# Minibinder variants against an ArsR family transcriptional regulator

The target was an ArsR family transcriptional regulator from Haloprofundus.

Target sequence: MNGPTATNSPEATELDADEWNELFDALAVDRRRTVLLELVERGAPLSVDALAEAVFERHGPGADAPHAESTAGIECLRIELYHVDLPKLAAADLVAFDEETQRASATERTAASAELLDGLR

Starting binder sequence: SPRMSHAEARSLDDNFIKFLKSIPGLSEGSQRAISDFDRFVDRRFDESPDPDPVSVEDLEDLLERLEEGEDEDLVRAARKLIEGMKRR

Predicted starting complex, target first:
Amino acid sequence: MNGPTATNSPEATELDADEWNELFDALAVDRRRTVLLELVERGAPLSVDALAEAVFERHGPGADAPHAESTAGIECLRIELYHVDLPKLAAADLVAFDEETQRASATERTAASAELLDGLR
Amino acid sequence: SPRMSHAEARSLDDNFIKFLKSIPGLSEGSQRAISDFDRFVDRRFDESPDPDPVSVEDLEDLLERLEEGEDEDLVRAARKLIEGMKRR
Repeated sequence: MNGPTATNSPEATELDADEWNELFDALAVDRRRTVLLELVERGAPLSVDALAEAVFERHGPGADAPHAESTAGIECLRIELYHVDLPKLAAADLVAFDEETQRASATERTAASAELLDGLR
Repeated sequence: SPRMSHAEARSLDDNFIKFLKSIPGLSEGSQRAISDFDRFVDRRFDESPDPDPVSVEDLEDLLERLEEGEDEDLVRAARKLIEGMKRR
């Protein structure tokens, strides 16, 4: 029996309905999946600034400034990450977000999900 | 009490569809499969005030259509998510 693998499935086997809904809502935005992968690949906390740079490099500027130069685009992404994305990811237990230091790290849930998230790219 | 109410199952199906629509680079066939599935879910609510949740077979049919257009990594990810949802 492969029960431990099934129960350790990163998003699937131990979630109730509210947790599934939070998970799908959190993962429904491509830049949030990029944030999670960056944190897993780093294996250590990253600043909101570093995450905004990584998101900009992969996806370009956010919706609020679709043609912004890199400096302005990164600034807009930093604001979205700090106020919207990281709180949503934290609510889904995918990141540990320290608002005071503006640093985030992957939780065990995200680390266990790395292969799955990489497949969704 | 039951494992999941019909209202909770509805919300989960809607959020799953929203998540699927967010995946970049899907083939036209996969986009159509997701759209057809979304319409199928919507039609059931139009036909009944409290329809049964989407069946395992419906989710498996969606996965089969995705397999026709997507690489193994995405299909494996989708299968794992569907397997988790089946335990709801």

All structures and rankings here were computed predictions of the interface, and none was checked by experiment.

## Phe16 to Tyr and Phe19 to Met

The first variant changed Phe16 to Tyr and Phe19 to Met in binder helix 1, and it ranked far below the starting design, which remained the reference. Tyr16 rested against target Phe24, as Phe16 had. Met19 kept the contacts with target Phe24, Leu27 and Leu120 and added Ala28, while binder Ser22 stopped packing against that alanine. A hydroxyl in a nonpolar patch or a flexible chain in place of a rigid ring could each have been costly, but the effects were not separated.

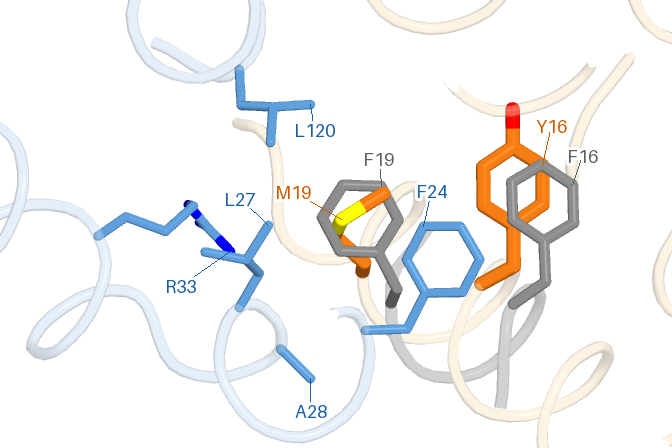
Binder Phe16 to Tyr and Phe19 to Met, with old side chains in gray, new ones in orange, and target residues including Phe24, Leu27 and Leu120 in blue. Each close-up shows one of several predicted models, with close polar atoms joined by dashes; the text follows the consensus of the predictions, so the two can differ.

## Phe16 to Tyr and Ser22 to Val

Pairing Phe16 to Tyr with Ser22 to Val, also in binder helix 1, ranked far worse than the reference. The variant could not be placed reliably on the target. Ser22 had hydrogen-bonded to target Arg33 and the backbone of target Ala28, and valine has no hydroxyl for such a polar site. That loss may have mattered, although Tyr16 could also have been responsible.

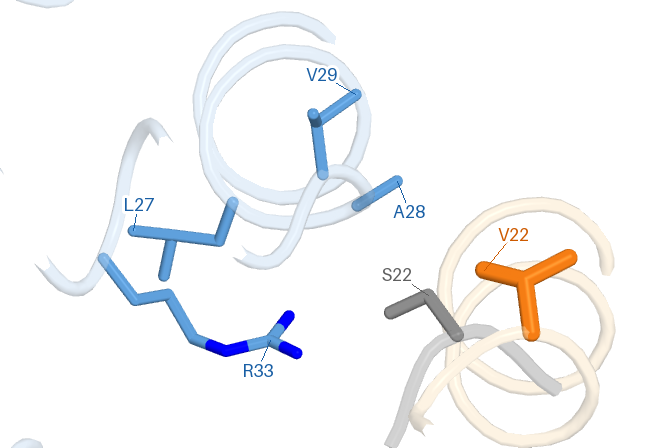
Binder Ser22 to Val, overlaid on the reference pose near target Leu27, Ala28, Val29 and Arg33.

## Arg76 to Gln

With Arg76 changed to Gln in binder helix 4, the design ranked far lower. Neither side chain made a lasting contact with the target. Elsewhere, binder Ala77 lost target Leu120 and binder Arg87 met target Glu14. Removing a positive charge may have weakened the predicted attraction to this acidic target, but the contacts did not explain so large a drop.

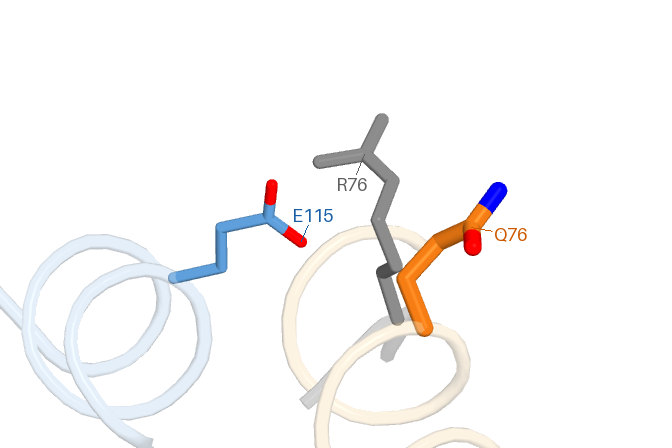
Binder Arg76 to Gln, shown with target Glu115.

## Asp52 to Asn

Changing Asp52 to Asn in a binder loop ranked better, and this variant became the reference. Position 52 lay away from the target both before and after. At the interface, binder Phe19 traded target Leu120 for Leu117, and binder Ala77 also lost target Leu120. Shedding a negative charge plausibly suited an acidic partner, though no direct contact accounted for the gain.

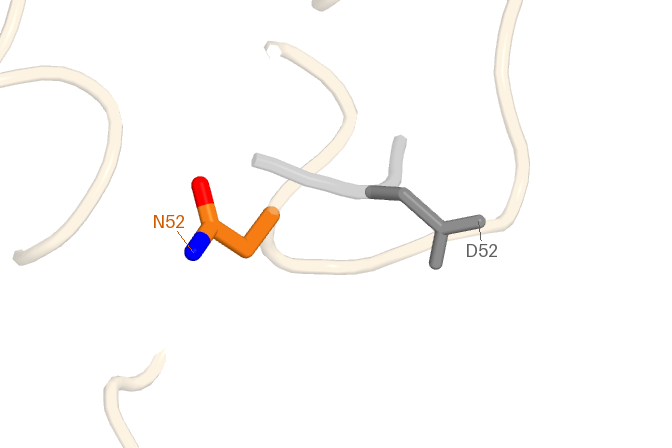
Binder Asp52 to Asn, with the old binder overlaid on the new pose and no target residue near enough to draw.

## Phe19 to Ser

The variant carrying Phe19 to Ser ranked far worse than the new reference. From binder helix 1, the phenyl ring had covered target Leu27, Ala28 and Leu117, whereas serine gave no dependable model of the complex. A small polar side chain probably left this hydrophobic patch unfilled.

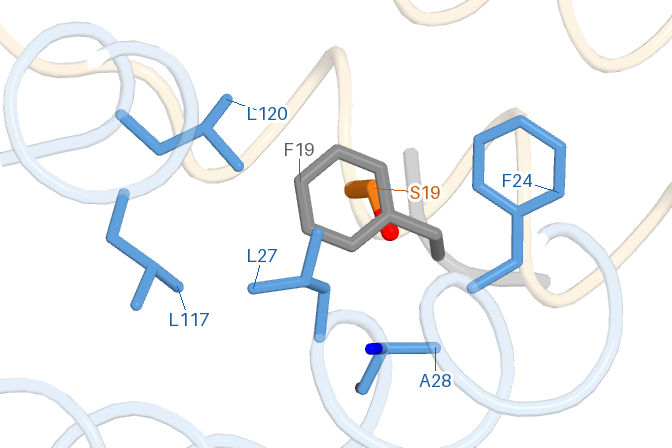
Binder Phe19 to Ser among target Phe24, Leu27, Ala28, Leu117 and Leu120.

## Gly84 to Met

Gly84 to Met, in binder helix 4, ranked far lower. Glycine had only grazed target Trp20, and methionine packed against it, but neighboring binder Met85 lost its own contact with that ring. Binder Phe19 also moved from target Leu117 back to Leu120, and binder Ala77 replaced binder Asp73 against target Gly119. The new side chain seemingly disturbed more packing than it supplied.

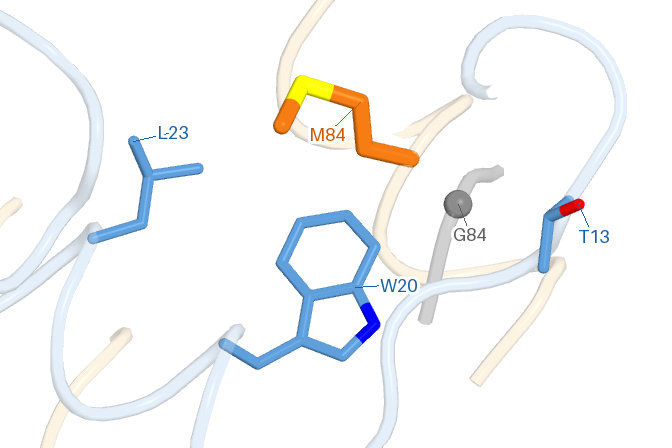
Binder Gly84 to Met beside target Thr13, Trp20 and Leu23.

## Phe19 to His

When binder Phe19 was changed to His, the design ranked far below the reference. Phenylalanine had lain against target Leu27, Ala28 and Leu117, but the placement of the histidine variant was too uncertain to assign contacts. Histidine is aromatic yet smaller and much more polar, which suggested that a flat ring alone was not enough for this patch.

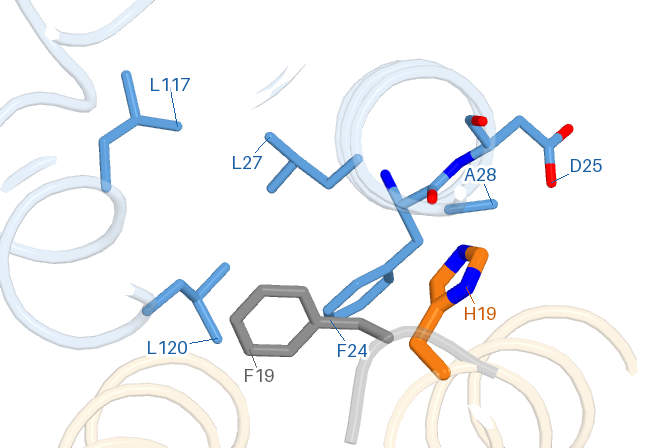
Binder Phe19 to His, with nearby target residues including Phe24, Leu27, Ala28 and Leu117.

## Ala77 to Leu and Leu81 to Ile

Together, Ala77 to Leu and Leu81 to Ile in binder helix 4 ranked higher, and both joined Asn52 in the reference. Ala77 had touched target Leu116, and the longer leucine reached target Leu120 as well. Ile81 kept target Trp20 and Phe24 but gave up Leu116, while binder Arg88 gained target Asp16 and Ala17. Fuller coverage of the target's C-terminal leucines was a plausible benefit, though neither change was tested alone.

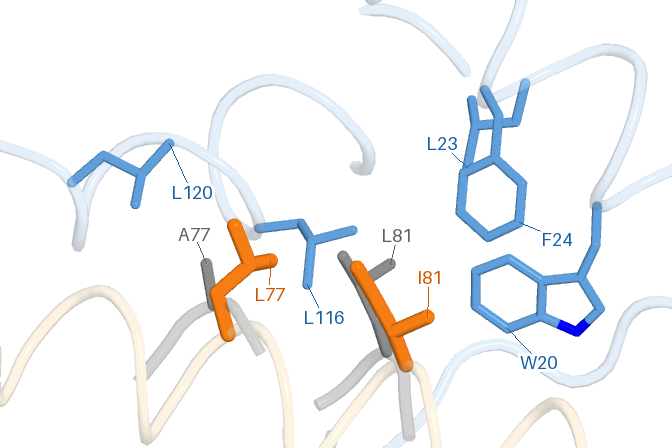
Binder Ala77 to Leu and Leu81 to Ile, facing target Trp20, Leu23, Phe24, Leu116 and Leu120.

## Phe19 to Ile and Leu77 to Phe

A binder combining Phe19 to Ile with Leu77 to Phe ranked far worse. Ile19 retained target Phe24, Leu27 and Ala28 but lost Leu117, which binder Phe77 picked up alongside target Leu116 and Leu120. New hydrogen bonds formed to target Asn21 and Glu115, yet binder Ile81 and Met85 both came away from target Trp20. The result fitted a preference for phenylalanine at 19, although a bulky ring at 77 could also have unsettled helix 4.

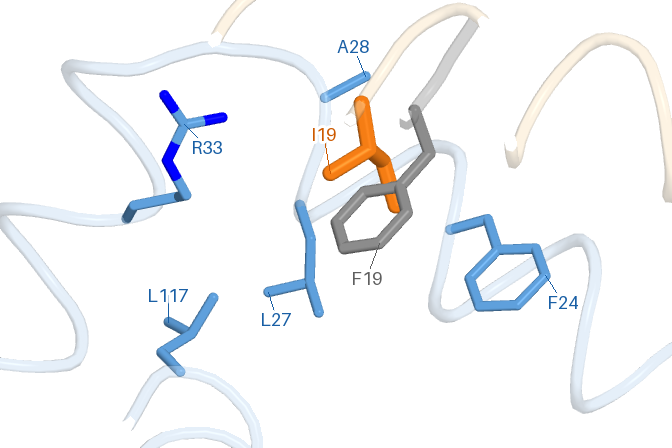
Binder Phe19 to Ile near target Phe24, Leu27, Ala28, Arg33 and Leu117.

## Val54 to Ile and Ile81 to Ser

Val54 to Ile in a binder loop, made with Ile81 to Ser in helix 4, ranked lower than the reference. Position 54 had no persistent target contact in either form. Ser81 still touched target Phe24 but no longer Trp20. Binder Met85 lost that tryptophan too, and binder Phe19 lost target Ala28 and Leu117. The missing hydrophobic bulk at 81 was the likelier cause, but the pairing left this unproven.

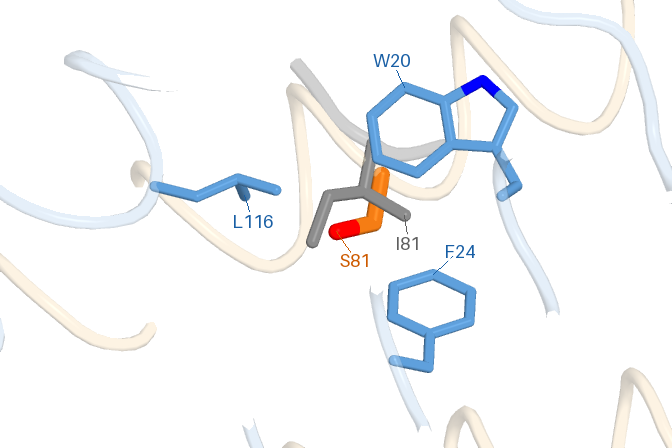
Binder Ile81 to Ser opposite target Trp20, Phe24 and Leu116.

## Leu12 to Tyr

The design ranked worse with Leu12 changed to Tyr in binder helix 1. Tyrosine kept leucine's contacts with target Trp20, Asn21 and Phe24 and extended to Ala17. Despite further gains elsewhere, binder Ser11 lost its hydrogen bond to target Asn21, and binder Met85 parted from target Trp20 and Phe24. The larger ring may have crowded the spot where helices 1 and 4 shared these aromatic partners.

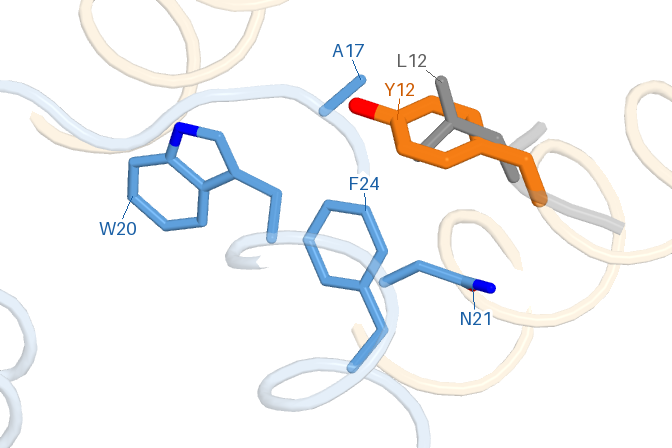
Binder Leu12 to Tyr beside target Ala17, Trp20, Asn21 and Phe24.

## Phe19 to Gln

Binder Phe19 to Gln ranked far lower. The reference ring had bridged target Phe24, Leu27, Ala28 and Leu117, and with glutamine no convincing bound arrangement emerged. An amide is costly to bury without hydrogen-bond partners, so it probably suited this nonpolar surface as poorly as serine and histidine had.

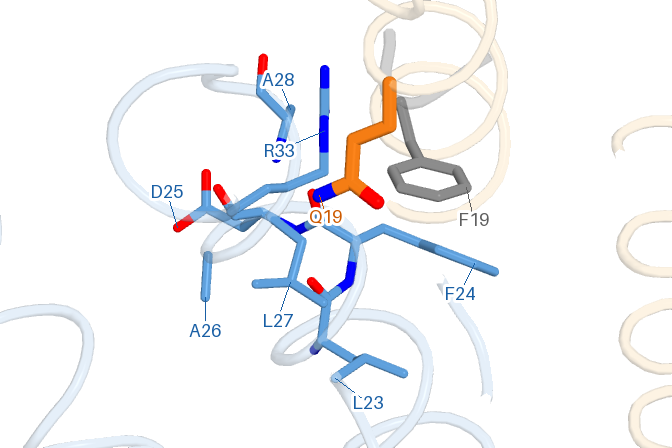
Binder Phe19 to Gln, superimposed on the reference pose near target residues including Phe24, Leu27 and Ala28.

## Gly84 to Asp

Changing binder Gly84 to Asp left the ranking about level, and the reference kept its glycine. Where glycine had only brushed the target, aspartate contacted target Glu14, Leu15 and Trp20, hydrogen-bonding to the tryptophan and the leucine's backbone. Binder Lys80 also reached target Thr13 and Trp20, but binder Leu12 and Met85 lost that ring. The polar gains may have offset the lost packing, a compensation that methionine at 84 had not provided.

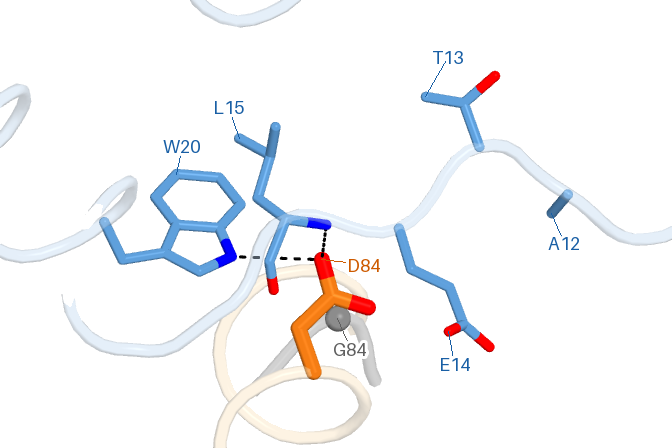
Binder Gly84 to Asp, shown with target Ala12, Thr13, Glu14, Leu15 and Trp20.

## Asp73 to Gly

Asp73 to Gly, in binder helix 4, ranked better and was carried into the reference. Aspartate had sat against target Gly119, which glycine only skimmed. Binder Ile81 regained target Leu116 and binder Pro24 met target Asp30, while binder Phe19 lost target Ala28 and binder Arg88 lost target Asp16. Glycine usually destabilizes a helix, but removing bulk and negative charge here may have let the binder settle more comfortably against the target's C-terminal end.

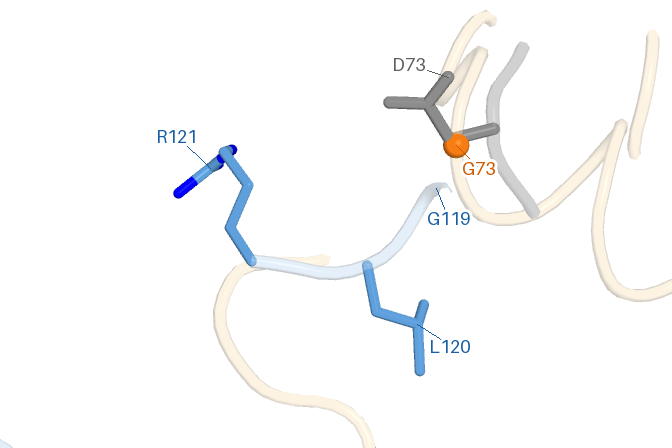
Binder Asp73 to Gly next to target Gly119, Leu120 and Arg121.

## Leu12 to Ile

Binder Leu12 to Ile ranked below the updated reference. Leucine had packed against target Trp20, Asn21 and Phe24. Isoleucine touched target Ala17 and Trp20 and made a backbone hydrogen bond to target Asn21, but it missed target Phe24. Binder Lys18 and Phe19 also lost target Ala28 and Leu117, respectively. Since the isomers are equal in size, shape probably mattered, with isoleucine's branch near the backbone fitting less well.

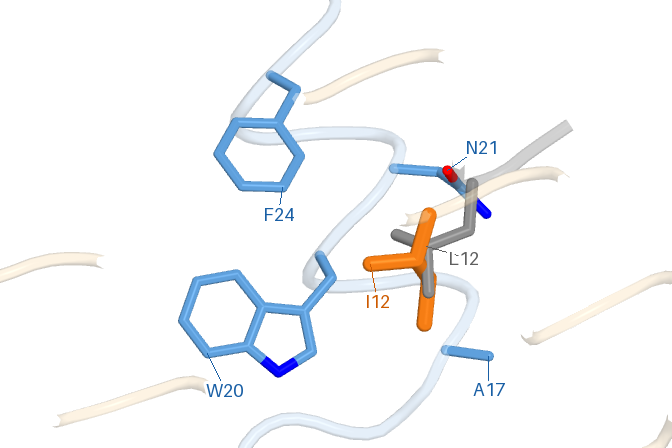
Binder Leu12 to Ile among target Ala17, Trp20, Asn21 and Phe24.

## Lys18 to Arg

The variant with Lys18 changed to Arg in binder helix 1 ranked about the same and was not carried forward. Arginine preserved lysine's contact with target Ala28 and added a salt bridge to target Asp25. Such a pair competes with hydration of both charges, which may be why it brought no clear benefit.

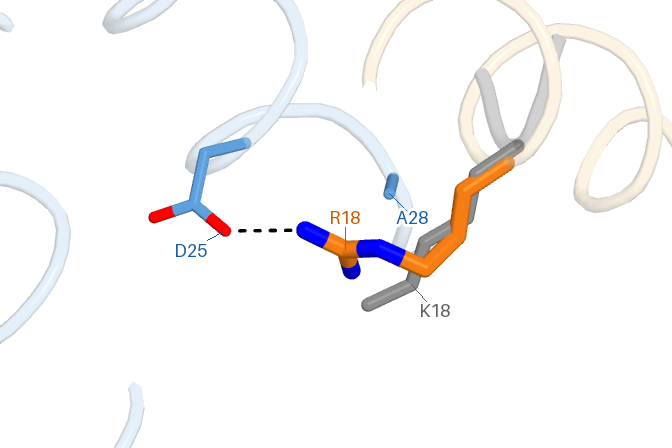
Binder Lys18 to Arg with target Asp25 and Ala28.

## The final design

The best design carried Asp52 to Asn, Asp73 to Gly, Ala77 to Leu and Leu81 to Ile. It ranked far higher than the starting design, and its interface was predicted with confidence.

Final binder sequence: SPRMSHAEARSLDDNFIKFLKSIPGLSEGSQRAISDFDRFVDRRFDESPDPNPVSVEDLEDLLERLEEGEDEGLVRLARKIIEGMKRR

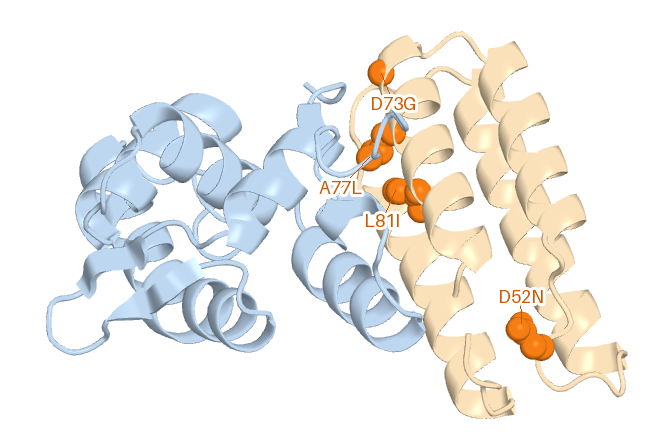
The whole final complex, with the target in pale blue, the binder in pale orange and the side chains that differ from the start as orange spheres.

## What the predictions favored

The predictions favored a hydrophobic face on binder helices 1 and 4, covering target Trp20, Phe24, Leu27, Leu116, Leu117 and Leu120. Binder position 19 called for phenylalanine: polar replacements ranked far worse on their own, as did methionine and isoleucine in paired changes. At binder position 12, leucine outranked both tyrosine and isoleucine. Binder Leu77 and Ile81 were favored as an aliphatic pair, with Phe16 and Met85 completing the face.

Around this core, binder Ser11 and Asn15 hydrogen-bonded to target Asn21, and binder Ser22 to target Arg33. Small polar side chains therefore looked worth keeping there, although none was changed in isolation. Removing binder aspartates at 52 and 73 helped and removing Arg76 hurt, consistent with a preference for a less negative binder, though aspartate was tolerated at 84, where it made hydrogen bonds.

The changes to avoid, by these predictions, were polar side chains at binder position 19 and probably 81, and added bulk that drew binder Met85 off target Trp20 without compensation. New contacts often brought no improvement when they came at the expense of existing hydrophobic packing.